A glutamine on one of the target's helices sat where two parts of the starting binder met, its N-terminal loop and the far end of its second helix. The target was an exosome protein from Caldiarchaeum subterraneum, possibly a single domain of it, and the binder was a 71-residue miniprotein. All structures and outcomes here came from computation, and no affinity was measured.

Target: MLKLVKLTCRTHVYSTENIEKVKKAVKNILGENILPSSKTSLTGHFGDNITVLEYVGENPDQVGEIFKRVVARVGMSVVGVEERGGGGGKLHIRLDKQKAYLGEVAAEDIDPIKLEFTYVGDWREALKWQSIT

Starting design: QNIVNMELLFKLALENPKAYSGEISILLRKIEFYPKDEVKVFLDKLEKNKGKFAVKGLEEIIKEKKKYVDQ

That glutamine was Gln98. The binder's N-terminal loop ran past it and the target's Asn18, Lys21 and Tyr101, while binder helix 1 touched Thr16. Helix 2 lay along the target's Phe46, Tyr14, Thr16, Ile110 and Asp96. Each variant was built on the running best and compared with it.

## Variant 1: E23D and K30Q

E23D with K30Q scored far below the starting design. In helix 2, Glu23 had rested on the target's Tyr14 and hydrogen-bonded to Thr16. Binder Lys30 had formed a salt bridge with the target's Asp96, touched Glu108 and bonded to the backbone of Ile110. The variant could not be placed reliably. Shortening one side chain or removing the other's charge could have been responsible, and both changes were dropped.

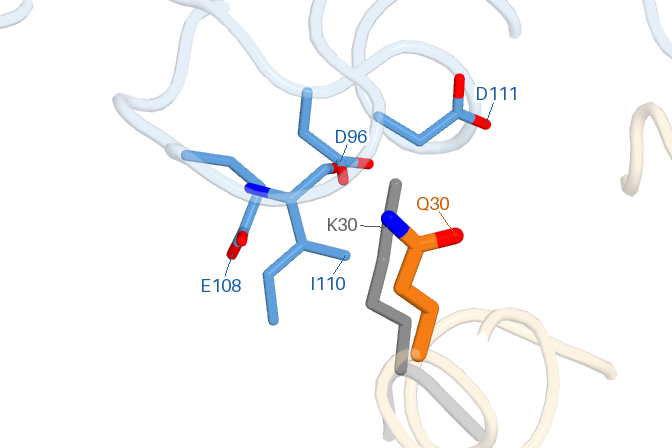
K30Q is laid onto the earlier pose near target Asp96, Glu108, Ile110 and Asp111, with the old side chain gray, the new one orange and the target's residues blue. In every panel, a dashed line is a polar contact in that particular model; the discussion ignores those that don't recur across predictions.

## Variant 2: N2S and E23Q

N2S with E23Q outperformed the starting design in silico. Binder Ser2 kept the backbone hydrogen bond to the target's Lys21, and Gln23 kept glutamate's contacts with Tyr14 and Thr16. Binder Ile26 lost touch with Tyr14. No new contact explained the gain, although a neutral amide may be easier to bury than a carboxylate of the same reach. Both changes entered the running best.

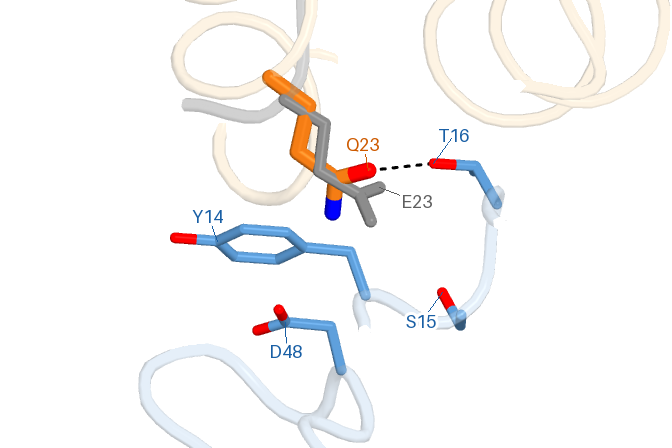
E23Q is shown with target Tyr14, Ser15, Thr16 and Asp48.

## Variant 3: G22T

The predicted effect of G22T was positive. Gly22, in binder helix 2, had made no lasting contact. Threonine only grazed the target's Tyr14, but binder Ile26 returned to that ring. Slightly fuller packing or a less flexible helix may have helped, and Thr22 was carried forward.

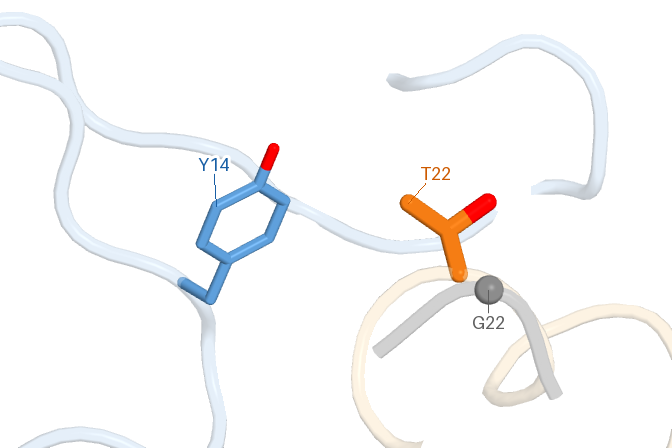
G22T is shown beside target Tyr14.

## Variant 4: I3A and P35H

Together, I3A and P35H were computed to be highly unfavorable. Binder Ile3 had nestled among the target's Lys21, Val22, Lys97, Gln98 and Tyr101, with its backbone bonded to Asn18 and Gln98. Pro35, in the loop after helix 2, had only brushed Gln98. No dependable pose emerged. Alanine would leave much of isoleucine's pocket empty, though losing proline could also have disturbed its loop. Neither change was kept.

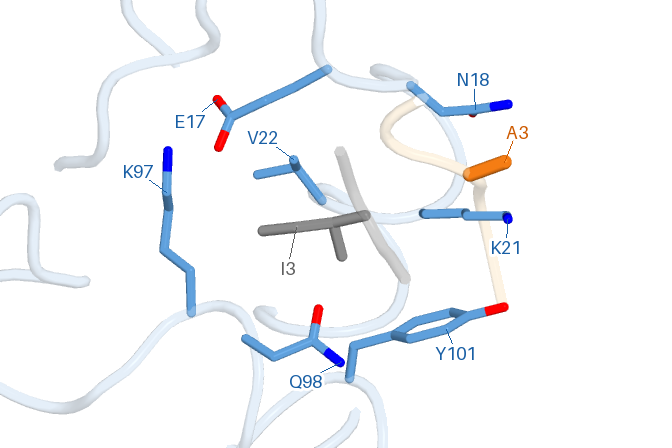
I3A is laid onto the earlier pose among target Asn18, Lys21, Val22, Lys97, Gln98 and Tyr101.

## Variant 5: L8E and F33S

The variant carrying L8E and F33S scored above the running best. In helix 1, Glu8 gave up leucine's contact with the target's Thr16. At the end of helix 2, Ser33 replaced phenylalanine's packing against the target's Asp96 with a hydrogen bond, while still touching Gln98 and Lys99. A small hydroxyl plausibly suited this polar patch better than a ring.

Elsewhere, binder Gln23 added hydrogen bonds to the target's Ser15 and the backbone of Thr16, and binder Val4 met Glu17. Binder Ile26 left Ile110, and Lys30 lost its salt bridge to Asp96. Both changes were adopted, with their separate shares unresolved.

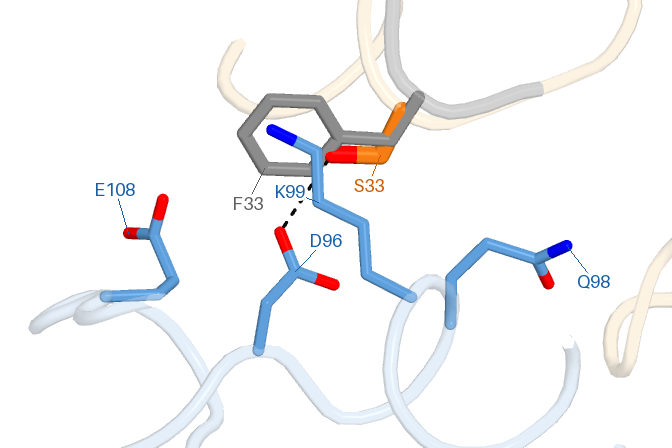
F33S is shown with target Asp96, Gln98, Lys99 and Glu108.

## Variant 6: K30D and S33E

K30D with S33E underperformed severely in silico. Binder Lys30 had been lying against the target's Glu108 and bonding to the backbones of Ile110 and Asp111, while Ser33 bonded to Asp96. The variant found no convincing placement. Both changes brought negative charge to an already acidic patch, making repulsion a likely cause, and both were discarded.

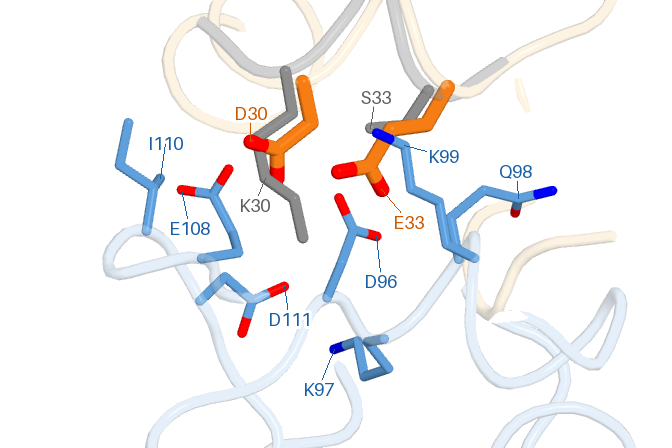
K30D and S33E are laid onto the earlier pose near target Asp96, Gln98, Lys99, Glu108, Ile110 and Asp111.

## Variant 7: I3A and Q23I

For I3A with Q23I, the predicted effect was strongly negative. Alanine again removed most of the binder side chain that had filled the pocket by the target's Tyr101. At binder position 23, isoleucine had no polar group to take over glutamine's bonds to the target's Ser15 and Thr16. Either loss might explain why the pose became uncertain, and the running best stood.

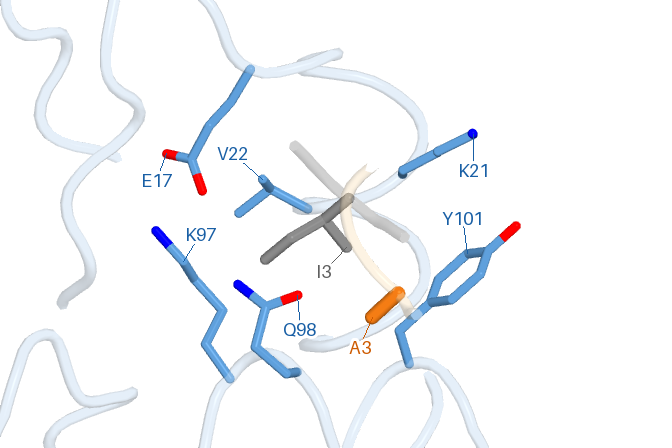
I3A is shown with target Glu17, Lys21, Val22, Lys97, Gln98 and Tyr101.

## Variant 8: I3N

I3N alone scored far below the running best. Binder Asn3 preserved the backbone bonds to the target's Asn18 and Gln98 and still touched Lys21, but lost Val22, Lys97 and Tyr101. Farther away, binder Lys30 traded its bonds to the backbones of Ile110 and Asp111 for the salt bridge with Asp96.

This single change showed that the side chain at position 3 mattered even with its backbone bonds intact. A pocket made of a valine, a tyrosine ring and the hydrocarbon stems of lysines probably offered little to a polar amide. Ile3 stayed.

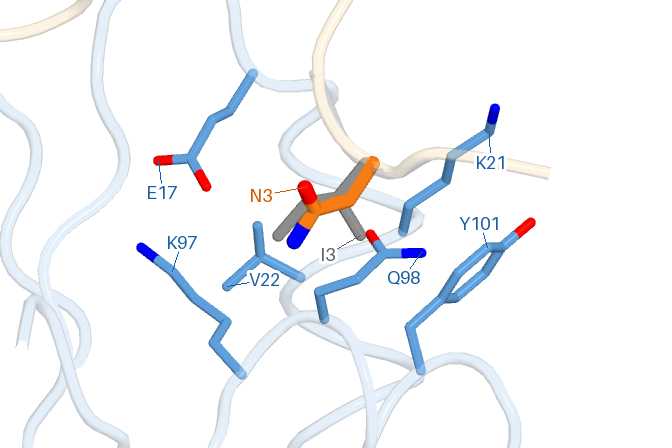
I3N is shown with target Glu17, Lys21, Val22, Lys97, Gln98 and Tyr101.

## Variant 9: T22G

Reverting with T22G was computed to be about neutral. The binder lost only threonine's light touch on the target's Tyr14. Threonine's earlier benefit thus did not show in this background, perhaps because the bonds since gained by binder Gln23 now steadied the region. Thr22 remained in the running best.

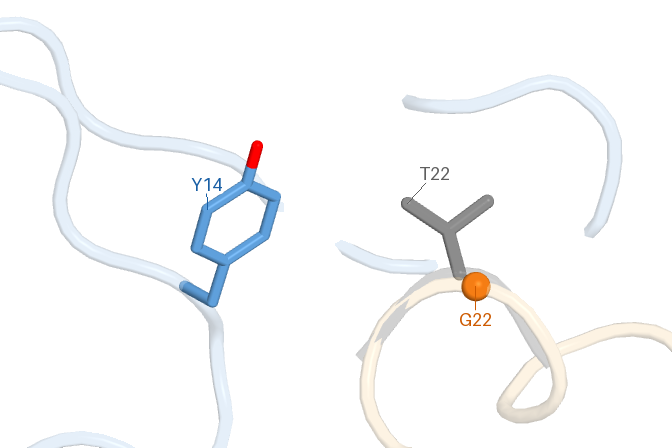
T22G is shown beside target Tyr14.

## Variant 10: S2A and K11N

S2A with K11N scored level with the running best. Binder Ala2 still bonded to the target's Lys21, as expected for an interaction made through the backbone. Position 11, in helix 1, made no sustained contact as lysine or asparagine. Binder Ile3 picked up the target's Glu17, and Val4 and Glu8 picked up Thr16, without evident benefit. The changes were not retained.

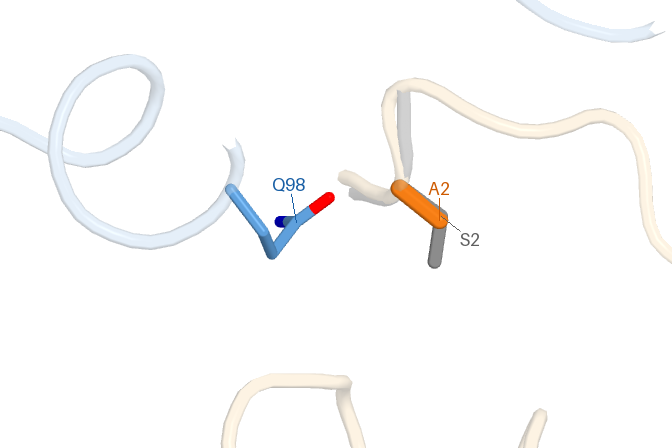
S2A is shown near target Gln98.

## Variant 11: Q1T

The predicted effect of Q1T was negligible. The binder's first residue bonded to the target's Gln98 through its backbone in both versions, which probably made the side chain matter little. Gln1 was left in place.

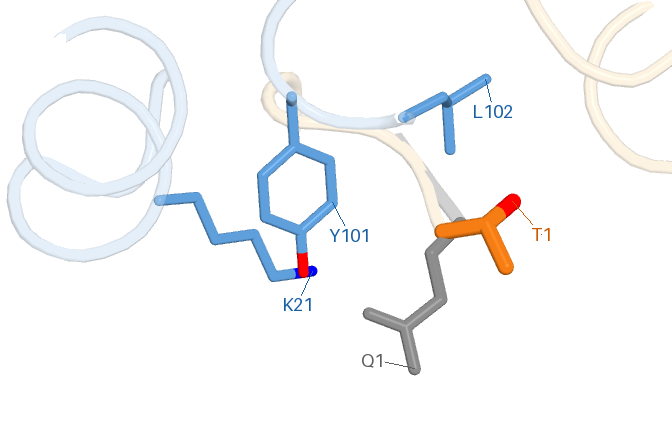
Q1T is shown with target Lys21, Tyr101 and Leu102.

## Variant 12: L12A

L12A performed about as well as the running best in silico. Leu12, in binder helix 1, had only skimmed the target's Thr16. Alanine lost that contact while binder Glu8 gained one, suggesting that the leucine added little to the interface. The change was not adopted.

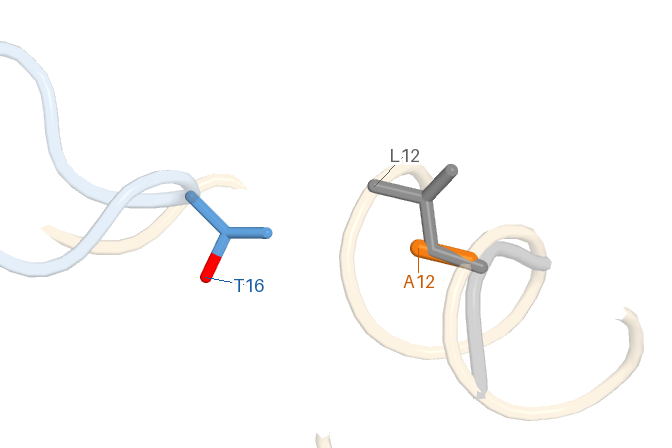
L12A is shown beside target Thr16.

## Variant 13: Y20S and K30W

Combining Y20S and K30W was computed to be very unfavorable. Tyr20, in binder helix 2, had leaned on the target's Thr16, and Lys30 had reached the backbones of Ile110 and Asp111. No trustworthy pose was obtained. Serine removed a broad packing surface, while tryptophan put a bulky, uncharged ring among acidic residues. Either could have done the damage, and both were set aside.

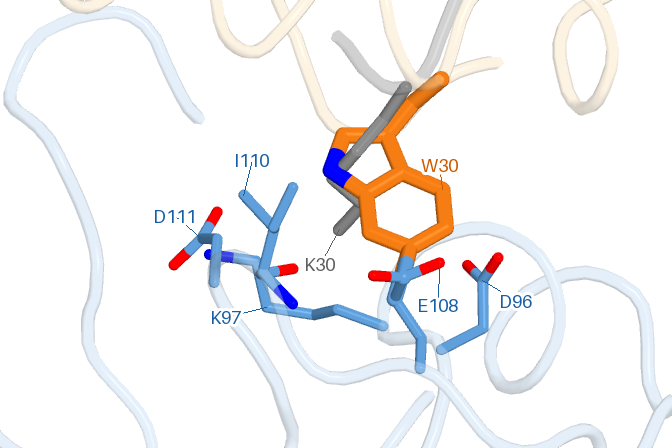
K30W is shown with target Asp96, Lys97, Glu108, Ile110 and Asp111.

## Variant 14: I3L and A19Q

I3L with A19Q scored about the same as the running best. Binder Leu3 reproduced isoleucine's contacts, including the target's Val22, Lys97 and Tyr101, consistent with a pocket that accepted similar nonpolar shapes. In helix 2, Ala19 had lightly touched the target's Phe46 and Asp48. Gln19 settled against Gly47 and Asp48, while binder Lys18 lost Phe46. Neither change went forward.

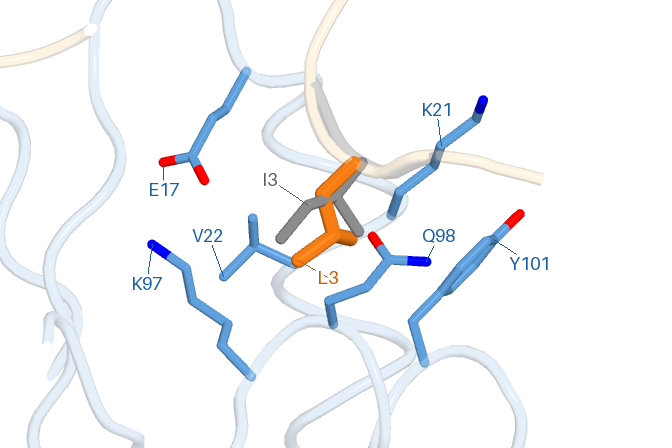
I3L is shown with target Glu17, Lys21, Val22, Lys97, Gln98 and Tyr101.

## Variant 15: I3M and Y20G

In silico, I3M with Y20G underperformed by a wide margin. Binder Met3 maintained isoleucine's contacts, but Gly20 lost tyrosine's packing on the target's Thr16. Binder Gln23 also lost its bond to the Thr16 backbone and Lys30 left Glu108, although Ala19 gained contact with Asp48. This pattern pointed toward Y20G, which removed a ring and may have loosened helix 2, but a cost from methionine could not be excluded. The pair was dropped.

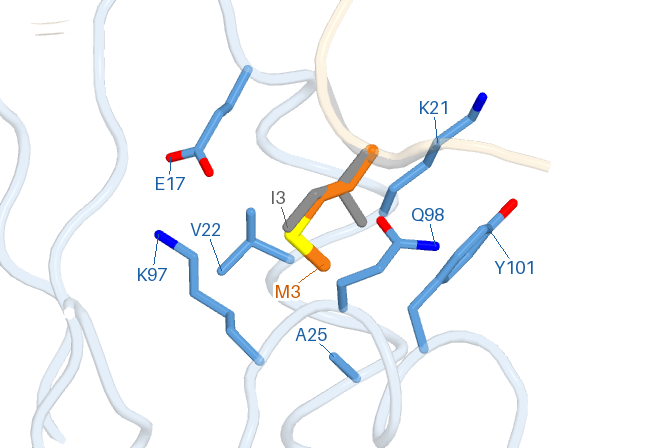
I3M is shown with target Lys21, Val22, Ala25, Lys97, Gln98 and Tyr101.

## Variant 16: T22G and S33F

The predicted effect of T22G with S33F was negative. Binder Gly22 no longer brushed the target's Tyr14. Phe33 exchanged serine's hydrogen bond to Asp96 for packing and added a backbone bond to Gln98. Binder Ile26 regained Ile110, and Lys30 recovered its Asp96 salt bridge but lost the Asp111 backbone. Binder Gln23 lost its bonds to Ser15 and the Thr16 backbone.

Because T22G alone had been neutral, S33F was the likelier cause, perhaps by shifting how helix 2 sat. Neither change was kept.

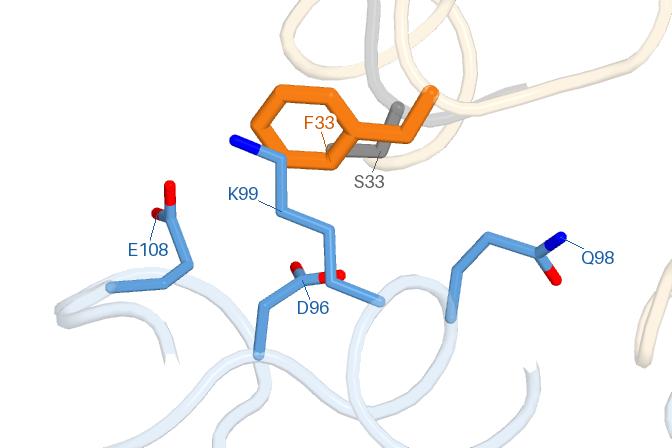
S33F is shown with target Asp96, Gln98, Lys99 and Glu108.

## The overall best

The best design was variant 5, carrying N2S, L8E, G22T, E23Q and F33S. It scored far above the start, with a confidently predicted interface.

Final design: QSIVNMEELFKLALENPKAYSTQISILLRKIESYPKDEVKVFLDKLEKNKGKFAVKGLEEIIKEKKKYVDQ

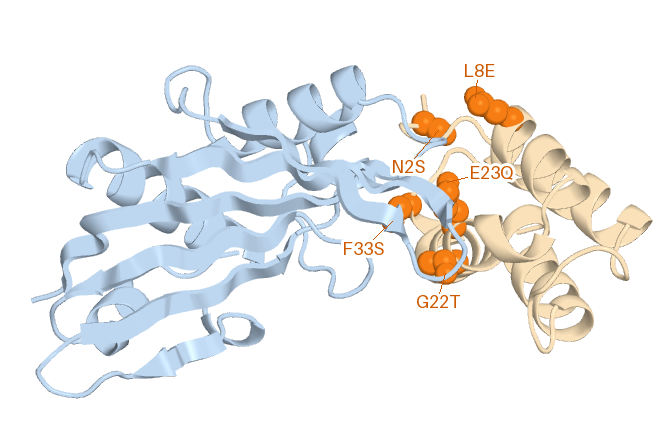
The whole final complex is shown with the target pale blue, the binder pale orange and the side chains that differ from the start as orange spheres.

## What the target wanted

The predictions favored a sizeable nonpolar side chain at binder position 3, isoleucine or leucine, in the pocket by the target's Val22, Lys97 and Tyr101. The surrounding loop held on through backbone bonds to the target's Thr16, Asn18, Lys21 and Gln98, and binder positions 1 and 2 tolerated other side chains, as did 11 and 12.

Along helix 2, they favored Tyr20 against the target's Thr16, the neutral Gln23 bonding to Ser15 and Thr16, and the small, polar Ser33 beside Asp96. They also favored Lys30 reaching the backbones of Ile110 and Asp111, whereas its salt bridge appeared dispensable. Evidence for these positions came from paired changes and was less direct.

The clearest thing to avoid for predicted binding was a polar residue such as asparagine at binder position 3. Variants also fared poorly when they shrank position 3 or 20, put aspartate or isoleucine at 23, replaced Lys30, or placed an acid or a bulky ring at 33.